User: What chemical problem does this site pose for an antibody?

Advisor: The target, a DUF4926 domain-containing protein from Flavobacteriaceae, mixes hydrophobic strands with acidic side chains. A binder has to cover the greasy parts while finding partners for nearby carboxylates, which are costly to strip of water. All structures and binding effects here are computed, not measured, and may be mistaken.

User: Here are the sequences.

Target: MFKLYDVVKSKKEISEDIPIDTTGTVVMVYDEFTPIAYEVEFVNNEMETINVVTVEEEDIRSDSSDL

Starting antibody Fv: VH: QVQLVQSGAEVKKPGSSVKVSCKASGGTSRPGVFGWVRQAPGQGLEWVGSVLVLKDRSNYARKFQGRVTITADKSSNIAYMELTSLRFEDTAVYYCAREDPTVPGGGGTKIPSYFEVWGQGTTVTVSS VL: QSALTQPPSASGSPGQSVTISCTGTYNDDIKFDNVSWYQQHAGKVPKLMIFEVNKRPSGVPDRFSGSKSGNTASLTVSGLQAEDEADYYCSSTTESYTERVFGGGTKLTVL

In silico complex, binder last:
Amino acid sequence: MFKLYDVVKSKKEISEDIPIDTTGTVVMVYDEFTPIAYEVEFVNNEMETINVVTVEEEDIRSDSSDL
Amino acid sequence: QVQLVQSGAEVKKPGSSVKVSCKASGGTSRPGVFGWVRQAPGQGLEWVGSVLVLKDRSNYARKFQGRVTITADKSSNIAYMELTSLRFEDTAVYYCAREDPTVPGGGGTKIPSYFEVWGQGTTVTVSS
Amino acid sequence: QSALTQPPSASGSPGQSVTISCTGTYNDDIKFDNVSWYQQHAGKVPKLMIFEVNKRPSGVPDRFSGSKSGNTASLTVSGLQAEDEADYYCSSTTESYTERVFGGGTKLTVL
Repeated sequence: MFKLYDVVKSKKEISEDIPIDTTGTVVMVYDEFTPIAYEVEFVNNEMETINVVTVEEEDIRSDSSDL
Repeated sequence: QVQLVQSGAEVKKPGSSVKVSCKASGGTSRPGVFGWVRQAPGQGLEWVGSVLVLKDRSNYARKFQGRVTITADKSSNIAYMELTSLRFEDTAVYYCAREDPTVPGGGGTKIPSYFEVWGQGTTVTVSS
Repeated sequence: QSALTQPPSASGSPGQSVTISCTGTYNDDIKFDNVSWYQQHAGKVPKLMIFEVNKRPSGVPDRFSGSKSGNTASLTVSGLQAEDEADYYCSSTTESYTERVFGGGTKLTVL
């Protein structure tokens, strides 16, 4: 389970502009659902916001783990 | 600013069904979650269920499981709550509410909140 | 019965501080990192006052603050004003059933 403001990476292509291993920040947690859902603000390599998208726990991984 | 407008009051007989609508309009908030919360006369707030709009997935409080269906139409931004097999104890005001993140962008972005925006409520009276 | 227990009432005089507790039961693993608080004046719709334990939405005065310790979340209203007289509800999610729950509510009276 991720918490608000956790730094994460996408585990798959979320959209054309958000490929696998794109860095993002959790900006909302919807923990009344199974699986837990999140809003994640994904950024490009220049740390500019690409988009905020709804993802599920399986779509993301911790950025603070073994990269 | 996002505004939630609900359908009008309903008077129903025991054993029947009710379907309440909630239309979101205005503002720049992203689609997120429509929650449904009820309040019986003189009682507290009680969560009925929620729908995750962009994934079209719903979850319900166990006491309503099997009697409630919560859906959303993301193209019209309308959520619906249908409650079947109505009983006298289902008499309540039914609120819709949103859990929305703010629009992304520059510093000072508003912090996401849980039920920040509430509809006006829909009174459902179950009477024989 | 709610998985979140609040005192049914609380009171204080203008200018004082009042703390309202919200305690989870042992059997319903409450996610206290996600506690929110709602204010409801008589005949009005609820209003979000606190989210994520201690964060305030825009427009909520900083005399409203939140905290948690163990199985208890608390809402503190400092500098109490007559307009603070309302019902207050805590809310969070259980892990066991993935349900959102509200506390039973606390009627705050300003003396």

H: and L: mark the heavy and light chains, each numbered sequentially, and unprefixed residues are the target's. Each mutant is compared with the baseline, the best design so far. What does L:E52D+L:T98I do?

Advisor: The calculation sees little difference, so the baseline stays. In CDR-L2, the shorter aspartate gives up the glutamate's contact with L4, while the CDR-L3 isoleucine gains one with E32. The pose shifts and H:R30 hydrogen-bonds to T54, so gains and losses may cancel.

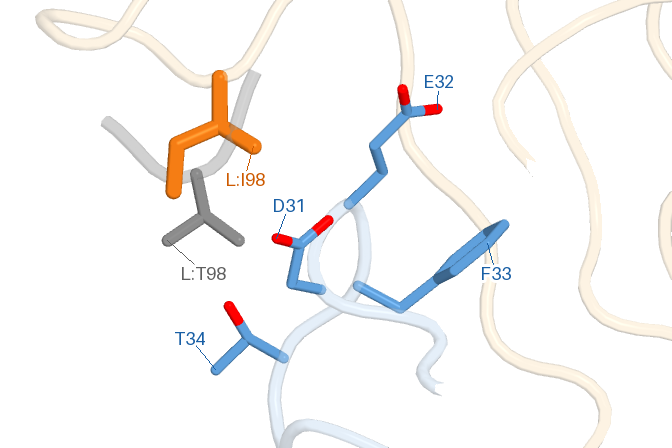
L:T98I near target D31, E32, F33 and T34, with the old side chain gray, the new one orange and the target blue. The close-ups each come from a single predicted structure, whose polar contacts are dashed; the discussion ignores those that don't recur across predictions.

User: What about H:E99K, in CDR-H3?

Advisor: It is predicted to bind better and becomes the baseline. The glutamate makes a backbone hydrogen bond to Y30 but sits near the like charge of E32. Lysine rests against M28 and Y30 and hydrogen-bonds to the V29 backbone. Relief of charge repulsion probably contributes.

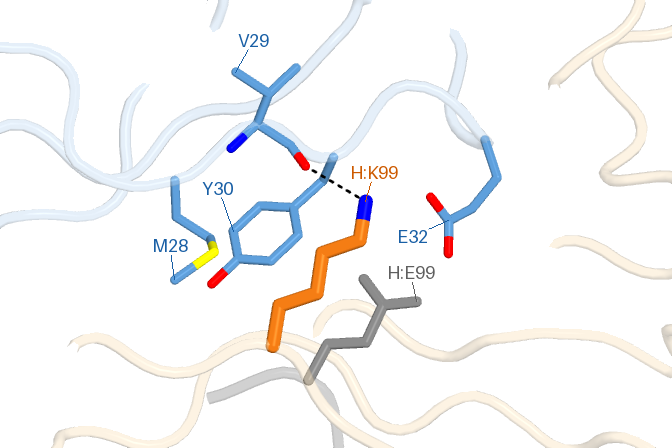
H:E99K with target M28, V29, Y30 and E32.

User: And L:K55E, in CDR-L2?

Advisor: Predicted binding is about the same, and the swap is not kept. Lysine only grazes Y5, whereas glutamate lies against it, apparently too small a gain to matter here.

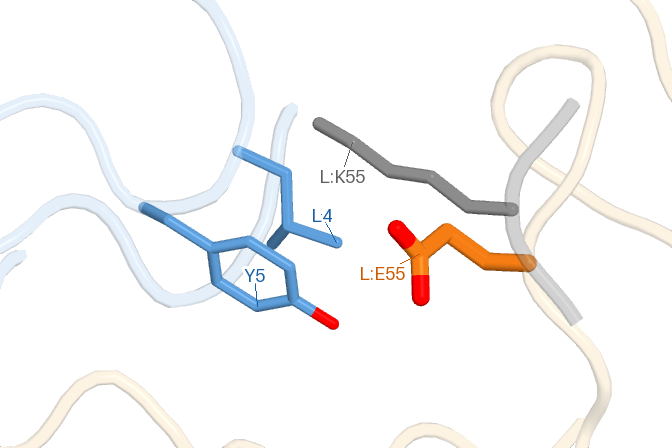
L:K55E beside target L4 and Y5.

User: How does H:S50D+H:G105W fare?

Advisor: It is strongly disfavored by the calculation, with no reliable pose. The CDR-H2 serine hydrogen-bonds to E32 and nestles against F33, so aspartate would put acid against acid. The CDR-H3 glycine has no lasting contact, but tryptophan could alter its loop. Either swap may be responsible.

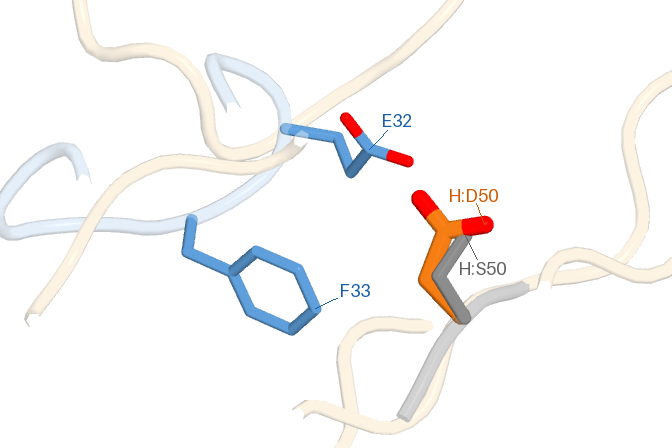
H:S50D overlaid on the baseline pose, with target E32 and F33.

User: What does H:G105E do alone?

Advisor: This mutant is predicted to bind much worse, and its placement becomes uncertain. Contacts don't explain that, since the glycine has no steady ones. Lost flexibility or added negative charge could matter in this version of the loop.

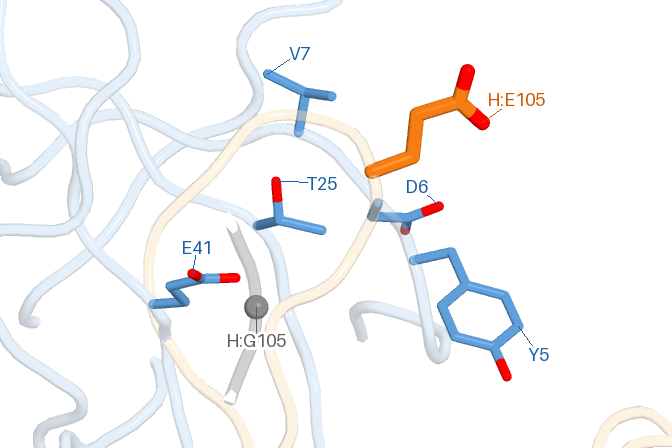
H:G105E overlaid on the baseline pose, with target Y5, D6, V7, T25 and E41.

User: What happens with H:L52K+L:E52R+L:R100P?

Advisor: The calculation heavily disfavors it and settles on no pose. In the baseline, H:L52 of CDR-H2 fits against Y30, F33 and A37, L:E52 hydrogen-bonds to the L4 backbone, and L:R100 of CDR-L3 forms salt bridges with D31 and E32. Lysine would bring charge into a hydrophobic patch and proline cannot make those bridges, but the effects can't be separated.

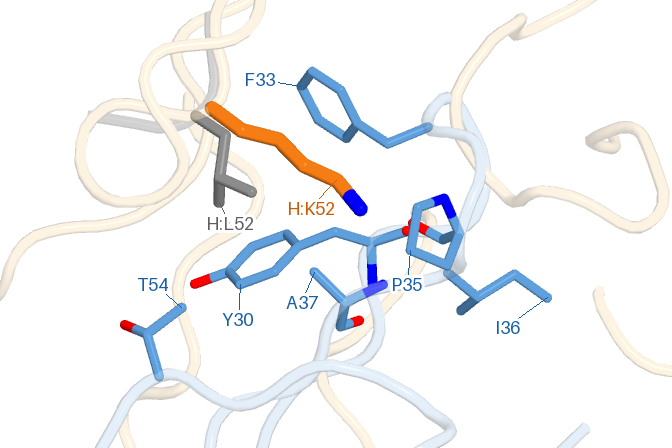
H:L52K overlaid on the baseline pose, with target Y30, F33, A37 and T54.

User: And H:L52S+H:G107L?

Advisor: Predicted binding is far worse, with no dependable pose. Serine is probably too small and polar to cover Y30, F33 and A37 as leucine does. H:G107 only brushes E41, M47 and T49, though leucine there might also disturb CDR-H3.

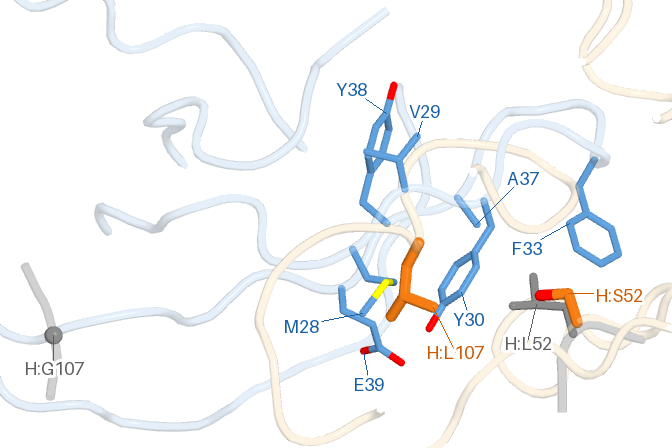
H:G107L and H:L52S overlaid on the baseline pose, with target M28, Y30, F33, A37 and E39.

User: What about H:P101V+H:G105E+L:K55E?

Advisor: It is predicted to bind much better, and all three swaps enter the baseline. In CDR-H3, proline touches M28, while valine reaches V27 too. L:E55 lies against L4 and Y5 and hydrogen-bonds to Y5, but H:E105 makes no steady contact. Elsewhere, H:Y114 gains a hydrogen bond to the V27 backbone, and H:P112 leaves Y5.

Alone, H:G105E is strongly disfavored and L:K55E is neutral, so context matters. Replacing the rigid proline may let the loop resettle, although no mutant isolates that swap.

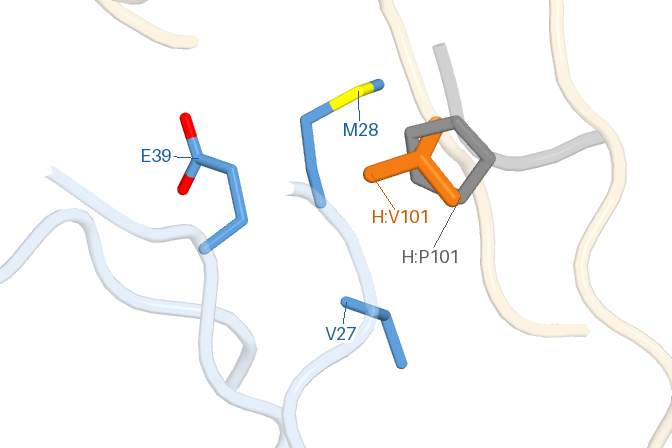
H:P101V with target V27, M28 and E39.

User: How does H:P31N+H:L54K compare?

Advisor: The calculation favors it, making it the new baseline. The CDR-H1 proline has no steady contact, whereas asparagine hydrogen-bonds to T54 and to the backbones of V52 and T54, and rests on V53. An amide suits exposed strand backbone because it both donates and accepts hydrogen bonds. In CDR-H2, lysine, like the leucine it replaces, only skims the target near T54. H:K99 also trades its M28 contact for a salt bridge with E32. Asparagine looks the likelier contributor, but neither swap appears alone.

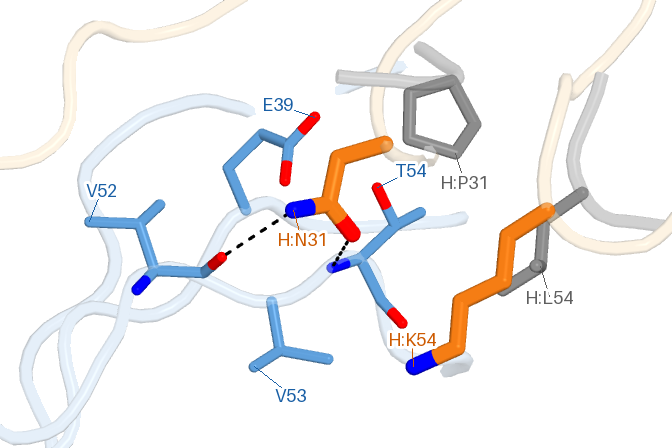
H:P31N and H:L54K with target E39, V52, V53 and T54.

User: And H:L52S+H:V101I+L:K31N?

Advisor: It is predicted to bind far worse, and no clear pose emerges. Serine would leave F33, A37 and T54 less covered, isoleucine might crowd the valine's place against V27, E39 and V52, and the shorter CDR-L1 asparagine might miss the lysine's hydrogen bond to the D31 backbone. H:L52S recurring in strongly disfavored mutants is suggestive, though not proof.

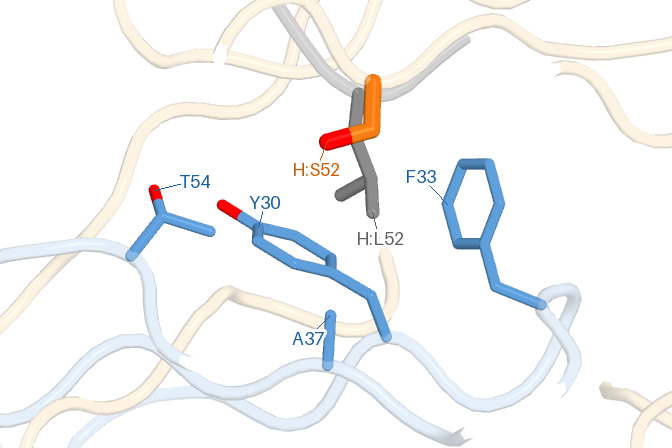
H:L52S overlaid on the baseline pose, with target Y30, F33, A37 and T54.

User: What does H:N31Y+H:L52F+L:T93N give?

Advisor: The calculation strongly disfavors this mutant and cannot place it reliably. Tyrosine cannot copy the asparagine's hydrogen bonds along V52 and T54, and phenylalanine, though hydrophobic, may be too bulky beside F33. The CDR-L3 swap also replaces a threonine that hydrogen-bonds to D31 and touches E32. Any of these could contribute.

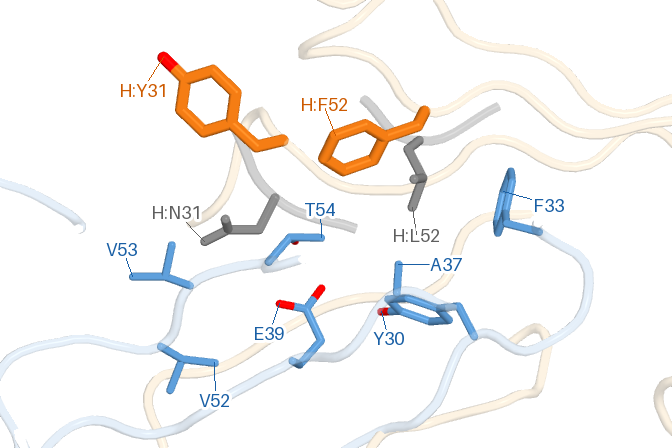
H:L52F and H:N31Y overlaid on the baseline pose, with target Y30, F33, V52 and T54.

User: What about L:E95D, in CDR-L3?

Advisor: Predicted binding hardly changes, so the baseline stands. Neither acid makes steady contact with the target, and the charge is the same.

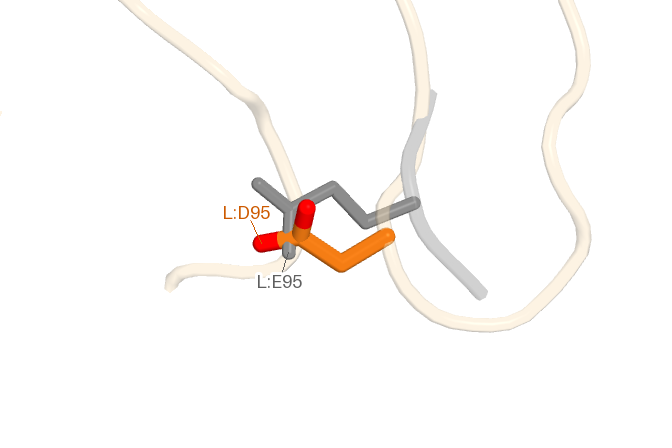
L:E95D, with no target residue near enough to draw.

User: How does H:R57W+H:K99V fare?

Advisor: It is predicted to bind much worse, without a trustworthy pose. The CDR-H2 arginine forms a salt bridge with E56 and hydrogen-bonds to the T34 and P35 backbones, while the lysine pairs with E32. Neutral replacements can make neither bridge, which plausibly explains the drop on so acidic a surface.

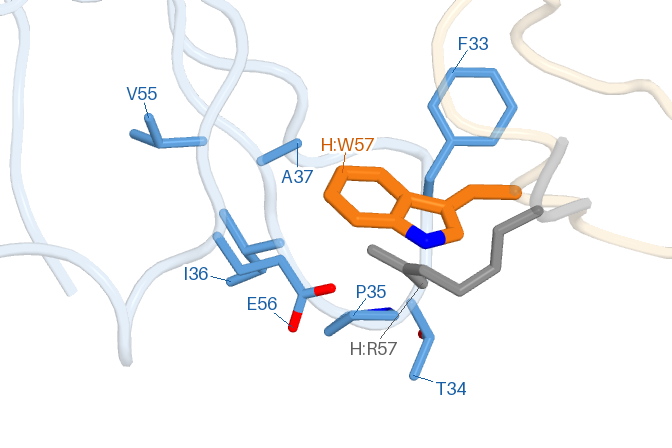
H:R57W with target T34, P35 and E56.

User: And H:G32Y+H:T102W?

Advisor: This pair is disfavored by the calculation. The CDR-H1 glycine hydrogen-bonds through its backbone to E39 and T54, while tyrosine merely grazes E39. In CDR-H3, tryptophan loses the threonine's faint touch on V52. The bridge from H:K99 to E32 also goes, despite new packing on M28. The large rings may prevent a close approach.

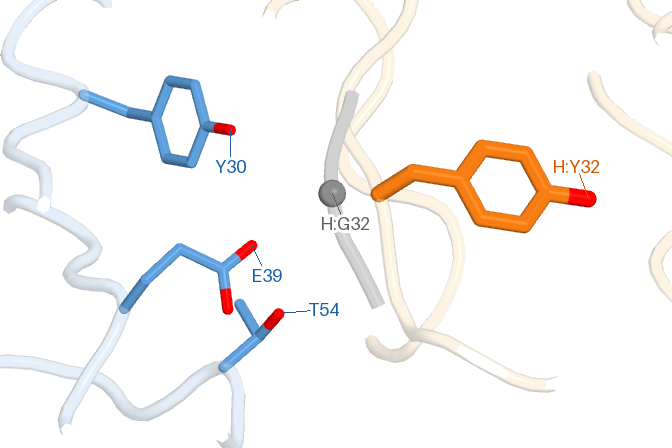
H:G32Y with target Y30, E39 and T54.

User: What happens with L:T98F?

Advisor: It comes out about level in the calculation and is not kept. Threonine here touches E32 and F33 and hydrogen-bonds to T34, whereas phenylalanine lies against E32 and I36. H:N31 gains a hydrogen bond to E39 as H:R57 loses one to P35, seemingly an even trade.

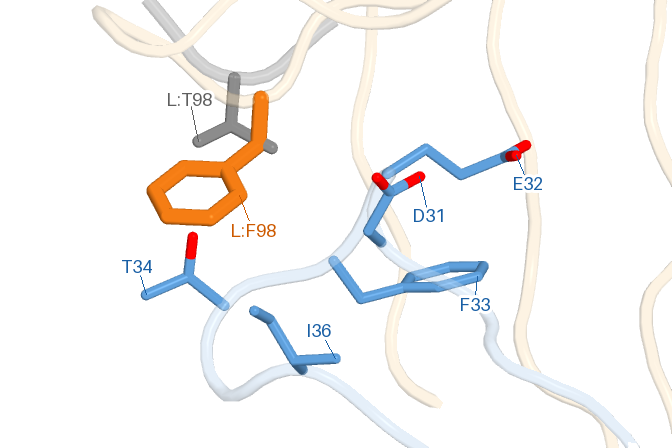
L:T98F with target E32, F33, T34 and I36.

User: What about H:R57K?

Advisor: It is predicted to bind about equally well, leaving the baseline in place. Lysine keeps the E56 salt bridge but loses the contacts with T34 and P35. That suggests the charge matters more than arginine's extra hydrogen bonds.

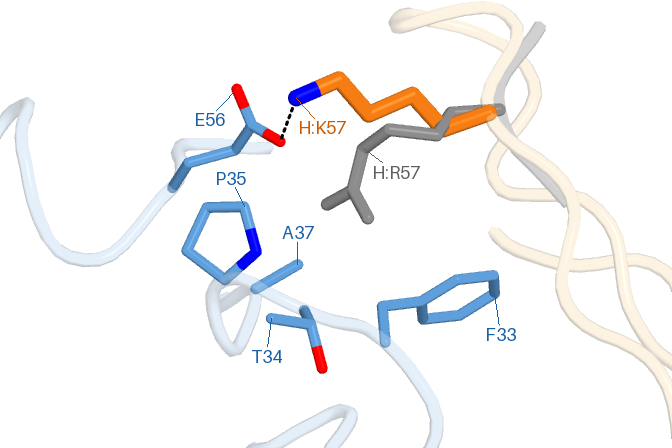
H:R57K with target T34, P35 and E56.

User: And H:G32F+H:V101I+L:R100S?

Advisor: Predicted binding is much worse, and the pose is unresolved. Phenylalanine may obstruct the glycine's backbone bonds to E39 and T54, isoleucine adds bulk near V27 and V52, and serine cannot keep the arginine's salt bridge with E32. Their separate effects are unknown.

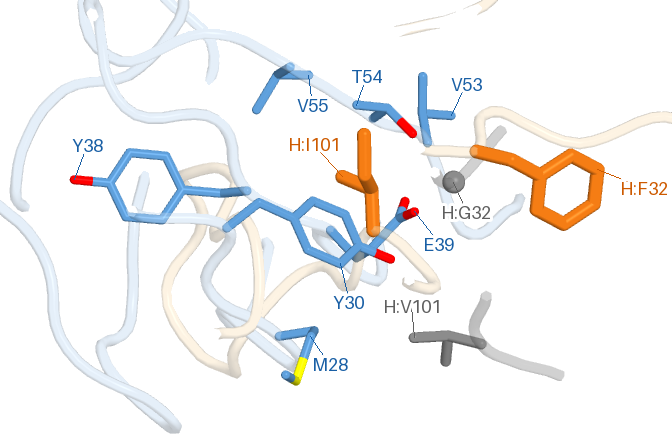
H:V101I and H:G32F overlaid on the baseline pose, with target M28, Y30, E39 and T54.

User: Which design is best overall?

Advisor: The one carrying H:P31N+H:L54K+H:E99K+H:P101V+H:G105E+L:K55E. It is predicted to bind far better than the start, with a confidently modelled interface.

Its sequence: VH: QVQLVQSGAEVKKPGSSVKVSCKASGGTSRNGVFGWVRQAPGQGLEWVGSVLVKKDRSNYARKFQGRVTITADKSSNIAYMELTSLRFEDTAVYYCARKDVTVPEGGGTKIPSYFEVWGQGTTVTVSS VL: QSALTQPPSASGSPGQSVTISCTGTYNDDIKFDNVSWYQQHAGKVPKLMIFEVNERPSGVPDRFSGSKSGNTASLTVSGLQAEDEADYYCSSTTESYTERVFGGGTKLTVL

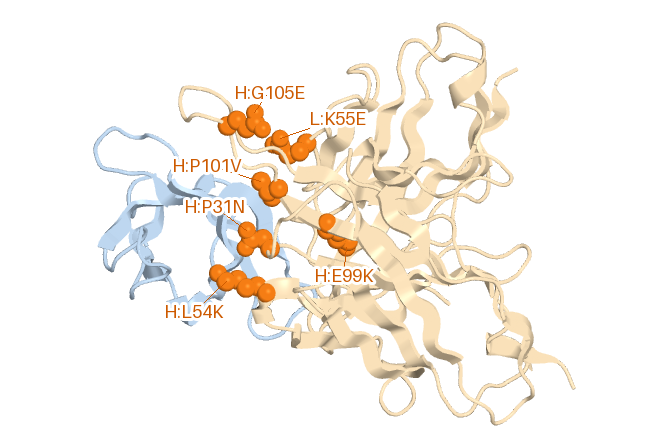
The whole final complex, with the target pale blue, the binder pale orange and side chains that differ from the start as orange spheres.

User: So what does this target want from a binder?

Advisor: The predictions favor positive charge facing its acids: H:K99 and L:R100 at E32, and arginine or lysine at H:57 for E56. Polar L:K31, L:N34 and L:T93 surround D31, and H:S50 hydrogen-bonds to E32.

The favored design covers the hydrophobic patches with modest aliphatic side chains: H:V33 and H:L52 at F33, and H:V101 at V27 and V52. Along the strand bearing T54, it uses asparagine at H:31 and glycine at H:32 for close hydrogen bonding. L:95 and L:98 tolerate the alternatives tried.

The predictions argue against acids facing E32, removing salt bridges, aromatic rings at H:31 or H:32, and replacing H:L52. Most of these warnings rest on combined swaps, and H:G105E shows how much an outcome can depend on the accompanying changes.